# Reshaping a minibinder for a streptococcal universal stress protein

The target is a universal stress protein from Streptococcus.

Target sequence: MIQTYQCVMVAVDGSPEAELAFEKAVNVAWRNQAQLVIAHVIDNRALHTYSAFDTNVYVNLETEAKVQLEKYEERAREAGLQHVKSVLELGDPRPLLAKEIPDRENVDLILLGATGLNSFERLLIGSSSEYIMRNARVDLLIVRDPNKV

Starting binder sequence: RIKEKLLVKELVKRRDGSIGLVEFYKVEDEDGKEYYRLALFYEDDGKEYALELFYKNIDKSDKEAYENSLKTFLDAQ

Predicted structure:
Amino acid sequence: MIQTYQCVMVAVDGSPEAELAFEKAVNVAWRNQAQLVIAHVIDNRALHTYSAFDTNVYVNLETEAKVQLEKYEERAREAGLQHVKSVLELGDPRPLLAKEIPDRENVDLILLGATGLNSFERLLIGSSSEYIMRNARVDLLIVRDPNKV
Amino acid sequence: RIKEKLLVKELVKRRDGSIGLVEFYKVEDEDGKEYYRLALFYEDDGKEYALELFYKNIDKSDKEAYENSLKTFLDAQ
Repeated sequence: MIQTYQCVMVAVDGSPEAELAFEKAVNVAWRNQAQLVIAHVIDNRALHTYSAFDTNVYVNLETEAKVQLEKYEERAREAGLQHVKSVLELGDPRPLLAKEIPDRENVDLILLGATGLNSFERLLIGSSSEYIMRNARVDLLIVRDPNKV
Repeated sequence: RIKEKLLVKELVKRRDGSIGLVEFYKVEDEDGKEYYRLALFYEDDGKEYALELFYKNIDKSDKEAYENSLKTFLDAQ
């Protein structure tokens, strides 16, 4: 068996499935001696818009996200990973997670929790991964709870 | 319509000794693009989970794609 990943990305959003995906990403990275990229995307489409006069909402979201990403980095390093990086982006999580972040960071495996793709909420079985599967250029591992609604 | 061909369905031993069920498919999407899909179903702490790996390296044989996909599941544990 010659498959070895060099850079593993995991998308986090605080959901239980994303937490499980994070744990699995750490395990894969450790066993492959790979870099771990911990990605979070603040989805501004779900905020129903904002004006140029209401920038405090985004500052608060960014501040909270950075604190959470620091905690994830710490957990990964405590698990023994030496090469850990986090990425925070604002925008549409689907193209950012499927292509833009992976291309920029040279990711060769993506891990996602299915509920962390809430912009795909109408995507049922296989649907939340449909856009990412069509557009991801690398291997993709999705964590699902089949009993979840 | 997505077309799937089941290539392997078997029980596998996970790293902690528990048993999981794998299903391995060769898939053709509506655009004719081929890839592999490996699904692992397992139980942890009384709850049922599924992982899905979409394996994109179609230059490999079906056997190599399965072996690489299964290794990825084992590494994730």

Every structure and binding effect described here is a computed prediction, not a measurement.

## The binder's tail

Which way does predicted binding move with R15E/K33H/D75P? Downward. In the binder's tail, Asp75 packs against target Val28 and Arg31 and hydrogen-bonds to both and to Asn32, whereas Pro75 only grazes Arg31. Proline lacks a backbone NH, which may matter here. Glu15 removes a like-charge clash with target Arg31 but makes no steady contact, and position 33 stays off the interface. The starting design remains the template, the running best on which each step builds.

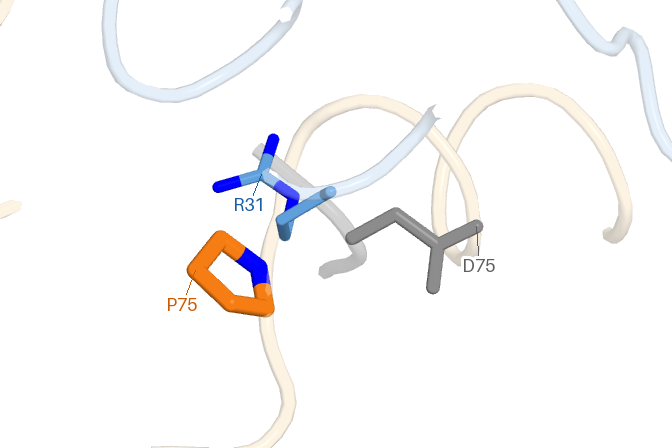
D75P beside target Arg31, with the old binder laid onto the new pose, the old side chain gray, the new one orange and the target blue. These views use one predicted model apiece and draw its polar contacts as dashes; the discussion ignores those that don't recur across predictions.

Can E28K/Y55I/Q77N be regarded as beneficial? Yes, binding is predicted to improve, and all three substitutions enter the template. The contacts do not show why. Binder position 28 stays away from the target, and Ile55 packs on target Asp139 as tyrosine did. Asn77 keeps the tail's backbone hydrogen bond to target Arg31 but gives up the one to Asn27.

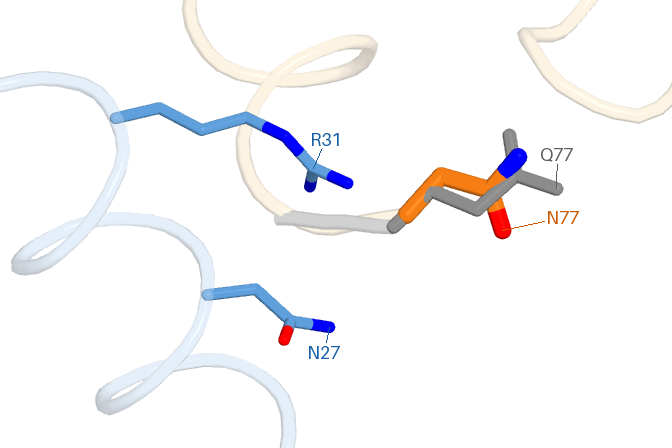
Q77N with target Asn27 and Arg31.

How does E30P/K47R/N68A/A76S affect the computed favourability of binding? It is essentially unaffected, so the template stands. Ser76 does what alanine did, packing on target Lys24 and bonding through its backbone to Asn27. Ala68, on the binder's helix, still touches target Gln3 but loses a hydrogen bond there and its contact with Ile2. Positions 30 and 47 lose only glancing contacts.

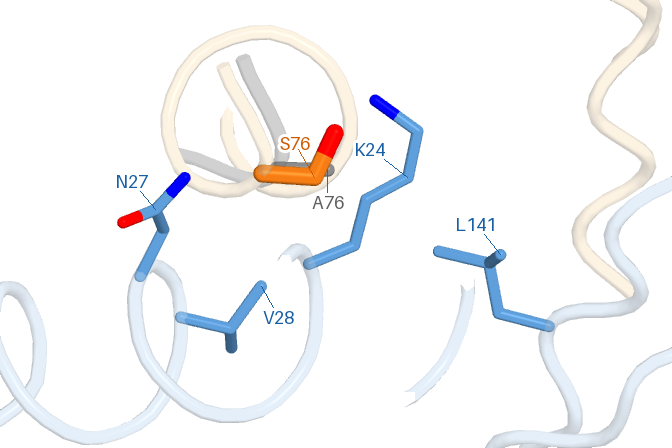
A76S with target Lys24, Asn27, Val28 and Leu141.

## The paired strands

What does E48I do to predicted affinity? It lowers it. Position 48 lies early in the binder's fourth strand, which pairs backbone to backbone with the target strand running from Asp139 to Arg144. Glutamate and isoleucine both just brush target Pro146, so contacts do not explain the loss. Perhaps a hydrophobic group is left exposed with little to pack against.

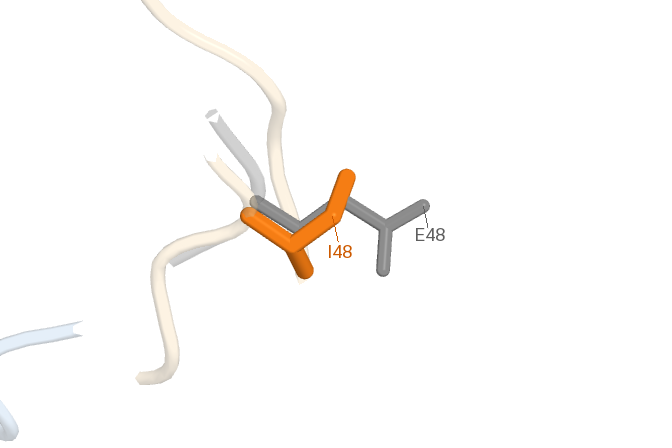
E48I, with no target residue close enough to be drawn.

Is modelled binding tighter, looser or the same with L53G/N57R/T72M/N77Q? Looser, despite new contacts. Arg57 forms a salt bridge with target Asp139, Met72 reaches beyond target Tyr5 to Leu109 and Leu141, and Gln77 recovers the bond to target Asn27. Gly53, however, gives up leucine's packing on target Leu141. Glycine also favors strands poorly, making it a plausible, though unproven, cause.

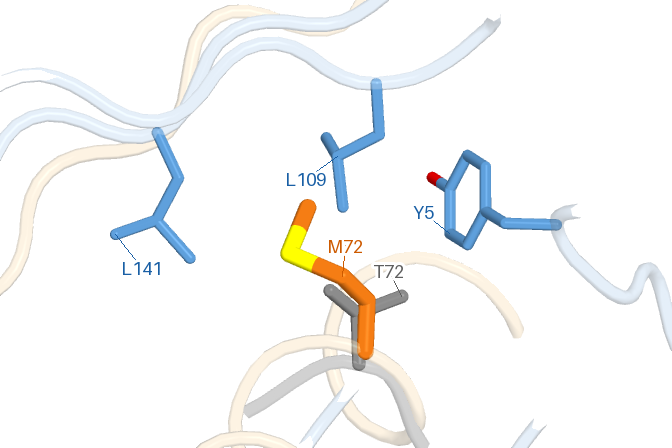
T72M with target Tyr5, Leu109 and Leu141.

How is predicted binding affected by E48M/K56R/T72V/D75Q? Very negatively, although the contacts change little. Arg56 keeps lysine's hydrogen bonds to target Met133 and Asp139 but stops packing on Arg137. Val72 still meets target Tyr5, Gln75 reproduces aspartate's contacts, and Met48 picks up target Asn147. A few packing contacts fade elsewhere, but nothing clearly accounts for so large a drop.

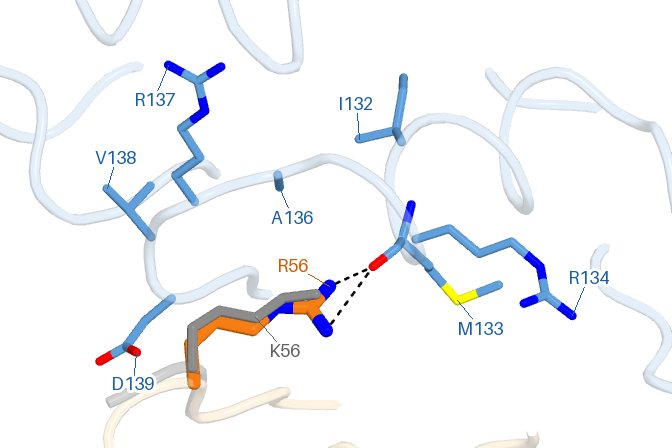
K56R with the target segment from Ile132 to Asp139.

In which direction does L53F/D62E/K71E/T72I shift computed binding? Sharply downward. Phe53 spreads beyond target Leu141 onto Tyr5, Leu109, Asp139 and Leu140, while binder Leu51 and Ile55 lose their packing on target Lys24 and Asp139. The ring may be crowding its neighbors. Glu71 also loses lysine's hydrogen bond to target Asn32, so the blame is unsettled. Ile72 stays on target Tyr5, and position 62 touches nothing steadily.

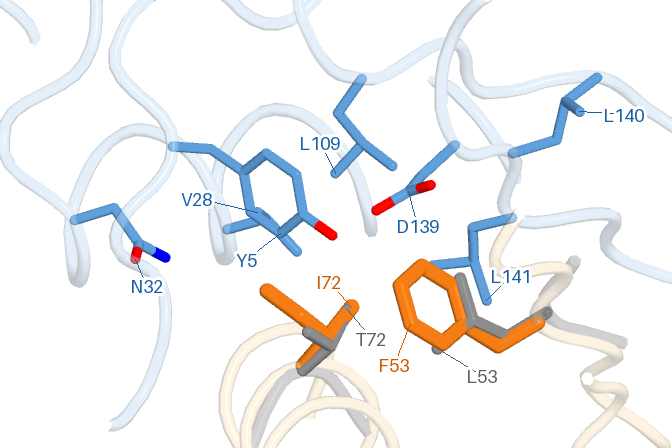
L53F and T72I with target residues including Tyr5, Leu109 and Leu141.

Does L51Y help the binder engage the target? No, it is predicted to be detrimental. Tyrosine keeps leucine's packing on target Lys24 and Val143 and adds a hydrogen bond to Lys24. But binder Tyr42 loses its own bond to that lysine, and binder Glu52 loses its salt bridge with target Arg144. The new bond seems merely to replace an old one, at a cost to the adjacent charge pair.

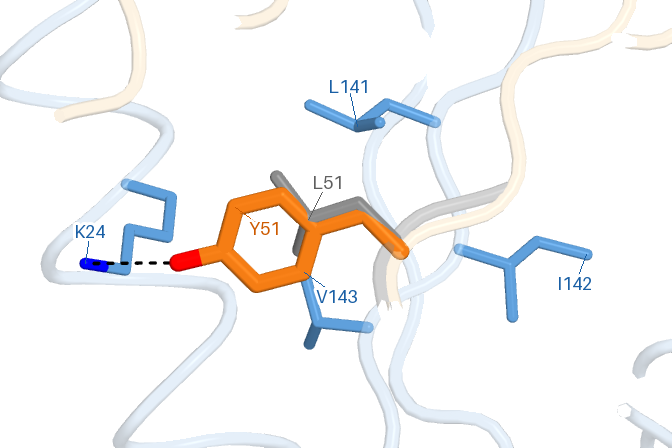
L51Y with target Lys24, Leu141, Ile142 and Val143.

## The helix and nearby loops

What happens to the modelled favourability of binding with A76K? It falls steeply. Ala76 rests on target Lys24 and bonds through its backbone to Asn27, but Lys76 holds no steady contact, and the binder's pose shifts. A long, positive side chain probably sits badly near target Lys24 and Arg31, whereas the small, neutral serine seemed tolerated.

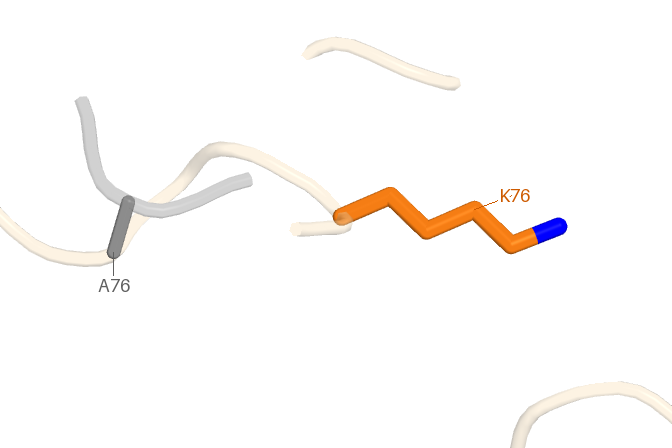
A76K, with the old binder laid onto the new pose and no target residue close enough to be drawn.

What does N68I/S69F/T72I/A76P do to expected affinity? It raises it, and the variant becomes the template. Ile68 trades target Ile2 and Gln3 for Thr4. Ile72 extends from target Tyr5 to Thr4 and Val28 and gains a backbone hydrogen bond to Arg31. Phe69 makes no steady contact, and Pro76 only skims the target. Meanwhile, binder Phe73 gains target Tyr5 and a backbone bond to Lys24, and binder Glu48 bonds to target Asn147.

The helix appears to settle better into a hydrophobic patch. Credit belongs to the set, especially as T72I also appeared in a losing combination.

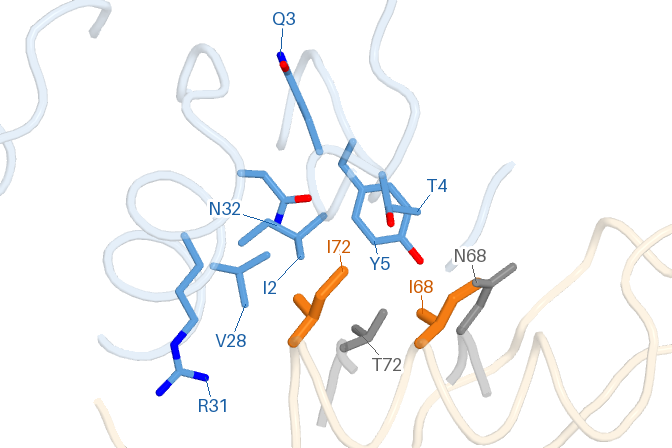
T72I and N68I with target residues including Thr4, Tyr5, Val28 and Arg31.

Does N57D leave predicted binding tighter, looser or unchanged? Looser. In the loop after the pairing strand, either residue only grazes target Asp139, but aspartate may add some charge repulsion. Farther away, binder Asp75 gains a salt bridge with target Arg31, while Glu48 and Ile72 lose target Asn147 and Thr4. The cause remains uncertain.

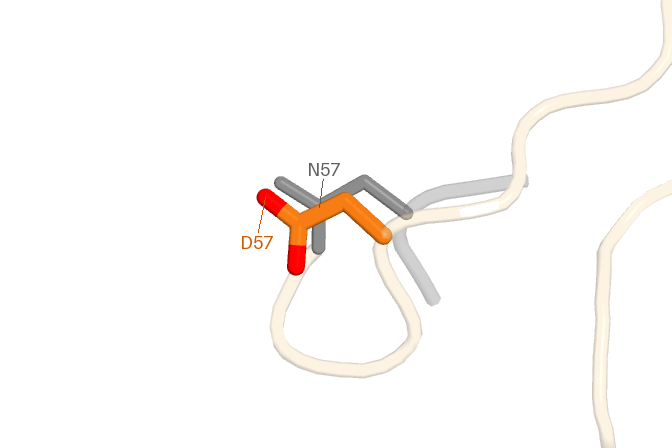
N57D, with no target residue close enough to be drawn.

How does computed binding respond to S18T? Very badly. Neither residue, on the binder's second strand, steadily touches the target, yet the pose shifts, and binder Glu48 and Ile72 again lose target Asn147 and Thr4. Direct contacts offer no explanation. The extra methyl group may disturb the binder's own fold.

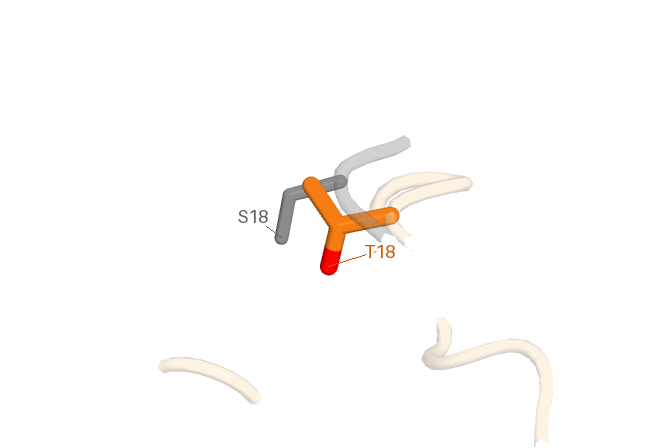
S18T, with no target residue close enough to be drawn.

## The hydrophobic patches

Where does Y49W take predicted binding? Upward, and tryptophan joins the template. Tyr49, on the pairing strand, packs only on target Leu20. Trp49 keeps that contact and adds Pro16, Glu17, Val143 and Arg144, spanning a target helix and the target's pairing strand. This lone substitution suggests that the site has room for a broad, flat ring that buries more surface.

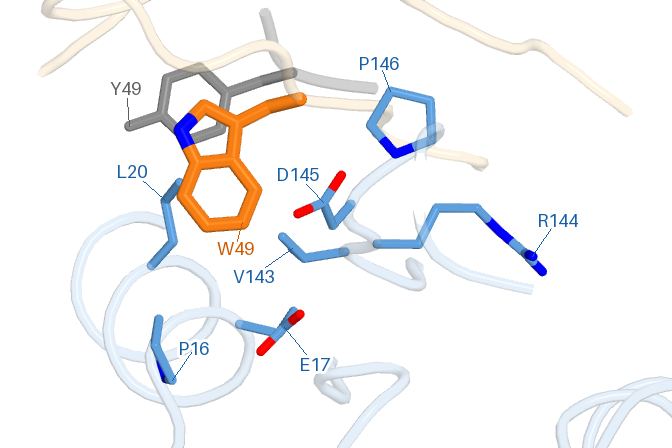
Y49W with target residues including Pro16, Glu17, Leu20, Val143 and Arg144.

Is E30M/L51M/I55R/F73W beneficial for modelled binding? No, it is strongly detrimental. Phe73 nestles among target Tyr5, Val28, Leu109 and Leu141, but Trp73 retains only Leu141 and loses the backbone bond to Lys24. Arg55 gains a salt bridge with target Asp139, Met51 adds target Lys24 and Leu141, and Met30 stays peripheral. Tryptophan may be too large for this pocket, though it is not tested alone.

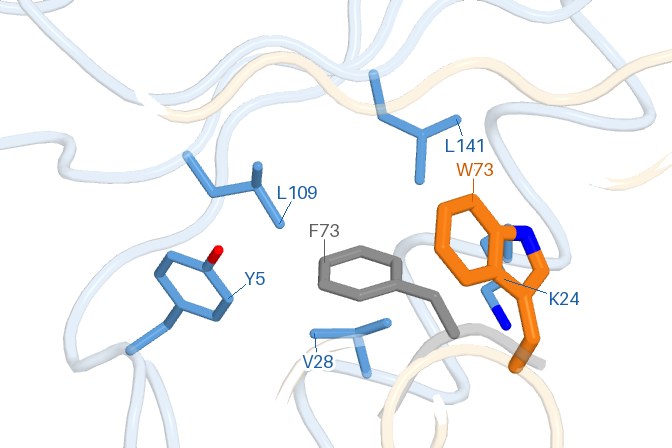
F73W with target Tyr5, Lys24, Val28, Leu109 and Leu141.

How does the predicted favourability of binding change with K71H? It goes far down. Lys71, on the binder's helix, packs on target Ile2, whereas His71 merely brushes target Arg31. Next door, Ile72 loses its packing on target Thr4, Tyr5 and Val28. Lysine may help seat this end of the helix, although Ile2 contact is unlikely to be the whole story, since Glu71 kept it in a losing variant.

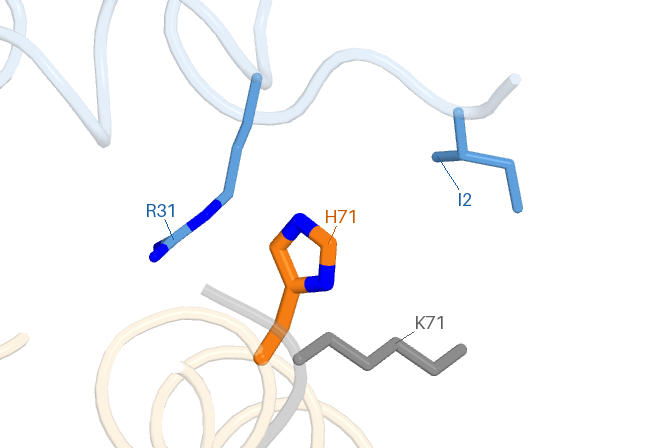
K71H with target Ile2 and Arg31.

## The polar rim

What does R15K/E48K/E52Q/K56G do to computed affinity? It lowers it greatly. Lys48 loses glutamate's hydrogen bond to target Asn147. Gln52 keeps the strand pairing with target Ile142 and touches Leu124, but has only a hydrogen bond to Arg144 in place of a salt bridge. Gly56 gives up lysine's bonds to target Met133, Ala136 and Asp139 and its packing on Val138. Lys15 leaves target Arg31, but any relief of repulsion is apparently outweighed by these losses.

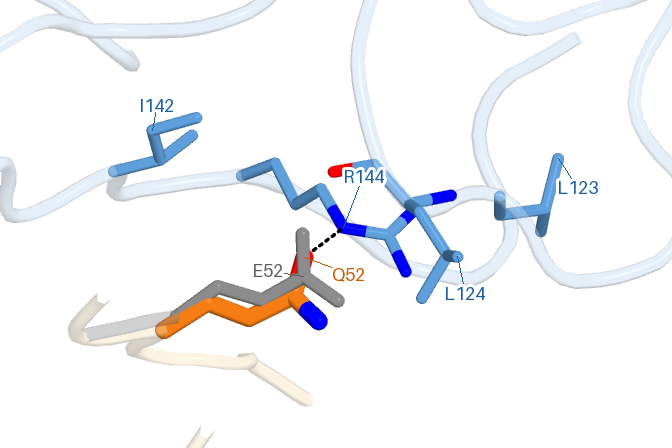
E52Q with target Leu123, Leu124, Ile142 and Arg144.

Tighter, looser or the same: what is the prediction for D75T? Much looser. Asp75 bonds through its backbone to target Lys24, whereas Thr75 packs on and hydrogen-bonds to Arg31. Binder Phe73 loses target Tyr5 and Lys24, and Ile72 loses target Thr4. Aspartate may both shape the helix end and suit this positively charged surface, which would fit the losing variants carrying proline and glutamine here.

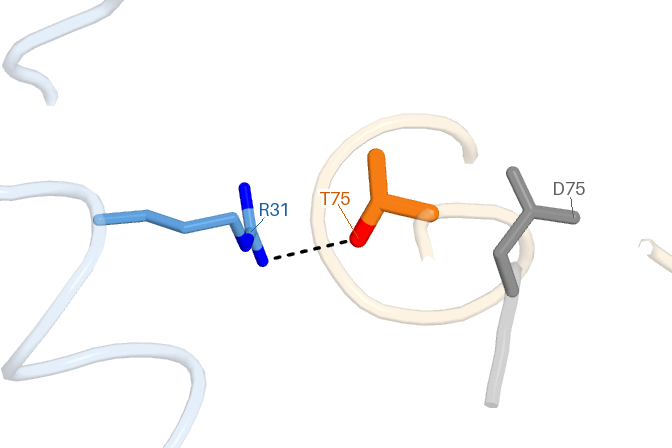
D75T with target Arg31.

How is expected binding affected by Y42V/E48I/W49M/I55R? Very negatively, and the complex cannot be modelled with confidence, so the new contacts are unknown. The step removes the tryptophan's broad packing and repeats E48I, which loses on its own. It also replaces Tyr42, near target Leu20, and Ile55, on target Asp139. Their separate effects cannot be told apart.

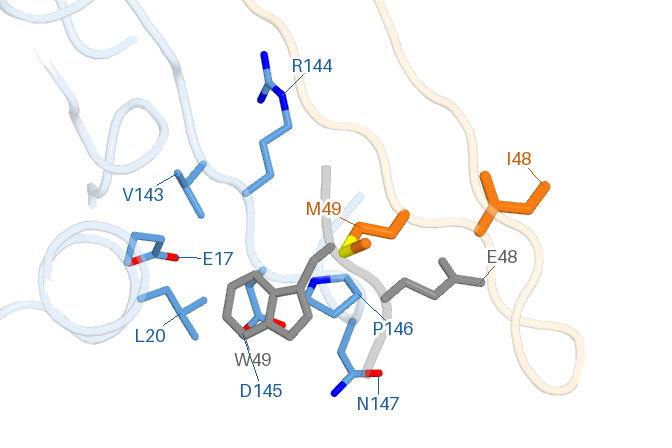
W49M and E48I with target residues including Leu20, Val143, Pro146 and Asn147.

Which way does N57K move predicted binding? Downward. Asn57 grazes target Asp139, but lysine forms no salt bridge, or any steady contact, and binder Ile68 loses target Thr4. With aspartate also losing, simple charge matching cannot explain this position. Asparagine may just suit the loop's shape.

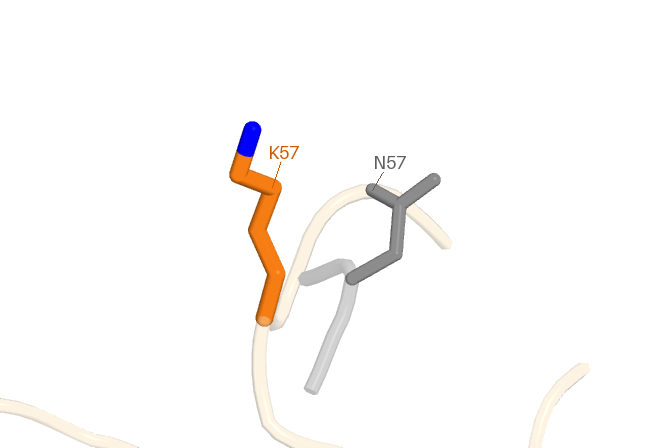
N57K, with no target residue close enough to be drawn.

## What the target wants from a binder

The best design carries E28K/Y49W/Y55I/N68I/S69F/T72I/A76P/Q77N. It is predicted to bind far better than the starting design, with a confidently modelled interface.

Final binder sequence: RIKEKLLVKELVKRRDGSIGLVEFYKVKDEDGKEYYRLALFYEDDGKEWALELFIKNIDKSDKEAYEIFLKIFLDPN

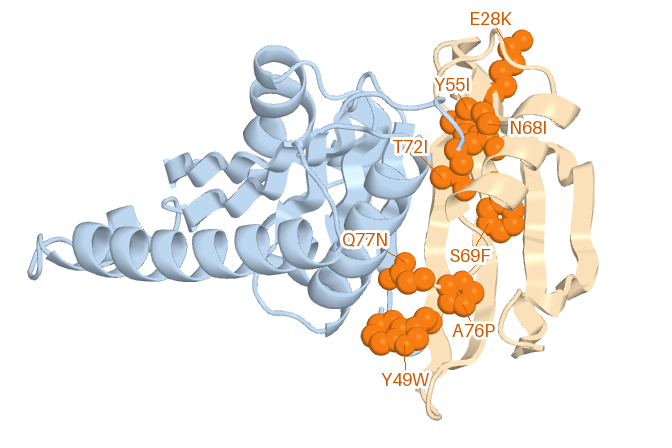
The final complex, with the target pale blue, the binder pale orange and side chains that differ from the start as orange spheres.

The predictions favor a binder strand whose positions 50, 52 and 54 pair with the backbone of target Arg144, Ile142 and Leu140. Along it, they favor a large aromatic at 49, leucines at 51 and 53, and phenylalanine at 54 against target Met133. Glu48 bonds to target Asn147, Glu52 offers a negative charge to Arg144, and Lys56 reaches the target backbone at Met133 and Ala136.

On the binder's helix, they favor hydrophobic Ile68, Ile72 and Phe73 over the patch formed by target Thr4, Tyr5, Val28, Leu109 and Leu141, supported by Lys71, Asp75 and a compact, neutral residue at 76. Several of these preferences rest only on combined substitutions.

The predictions argue against lysine at 76, a charge at 57, replacing Glu48 and even a modest change at Ser18. Variants with glycine at 53 or 56, or bulkier rings at 51, 53 or 73, also fare worse. Extra contacts seem to pay only when the existing ones stay in place.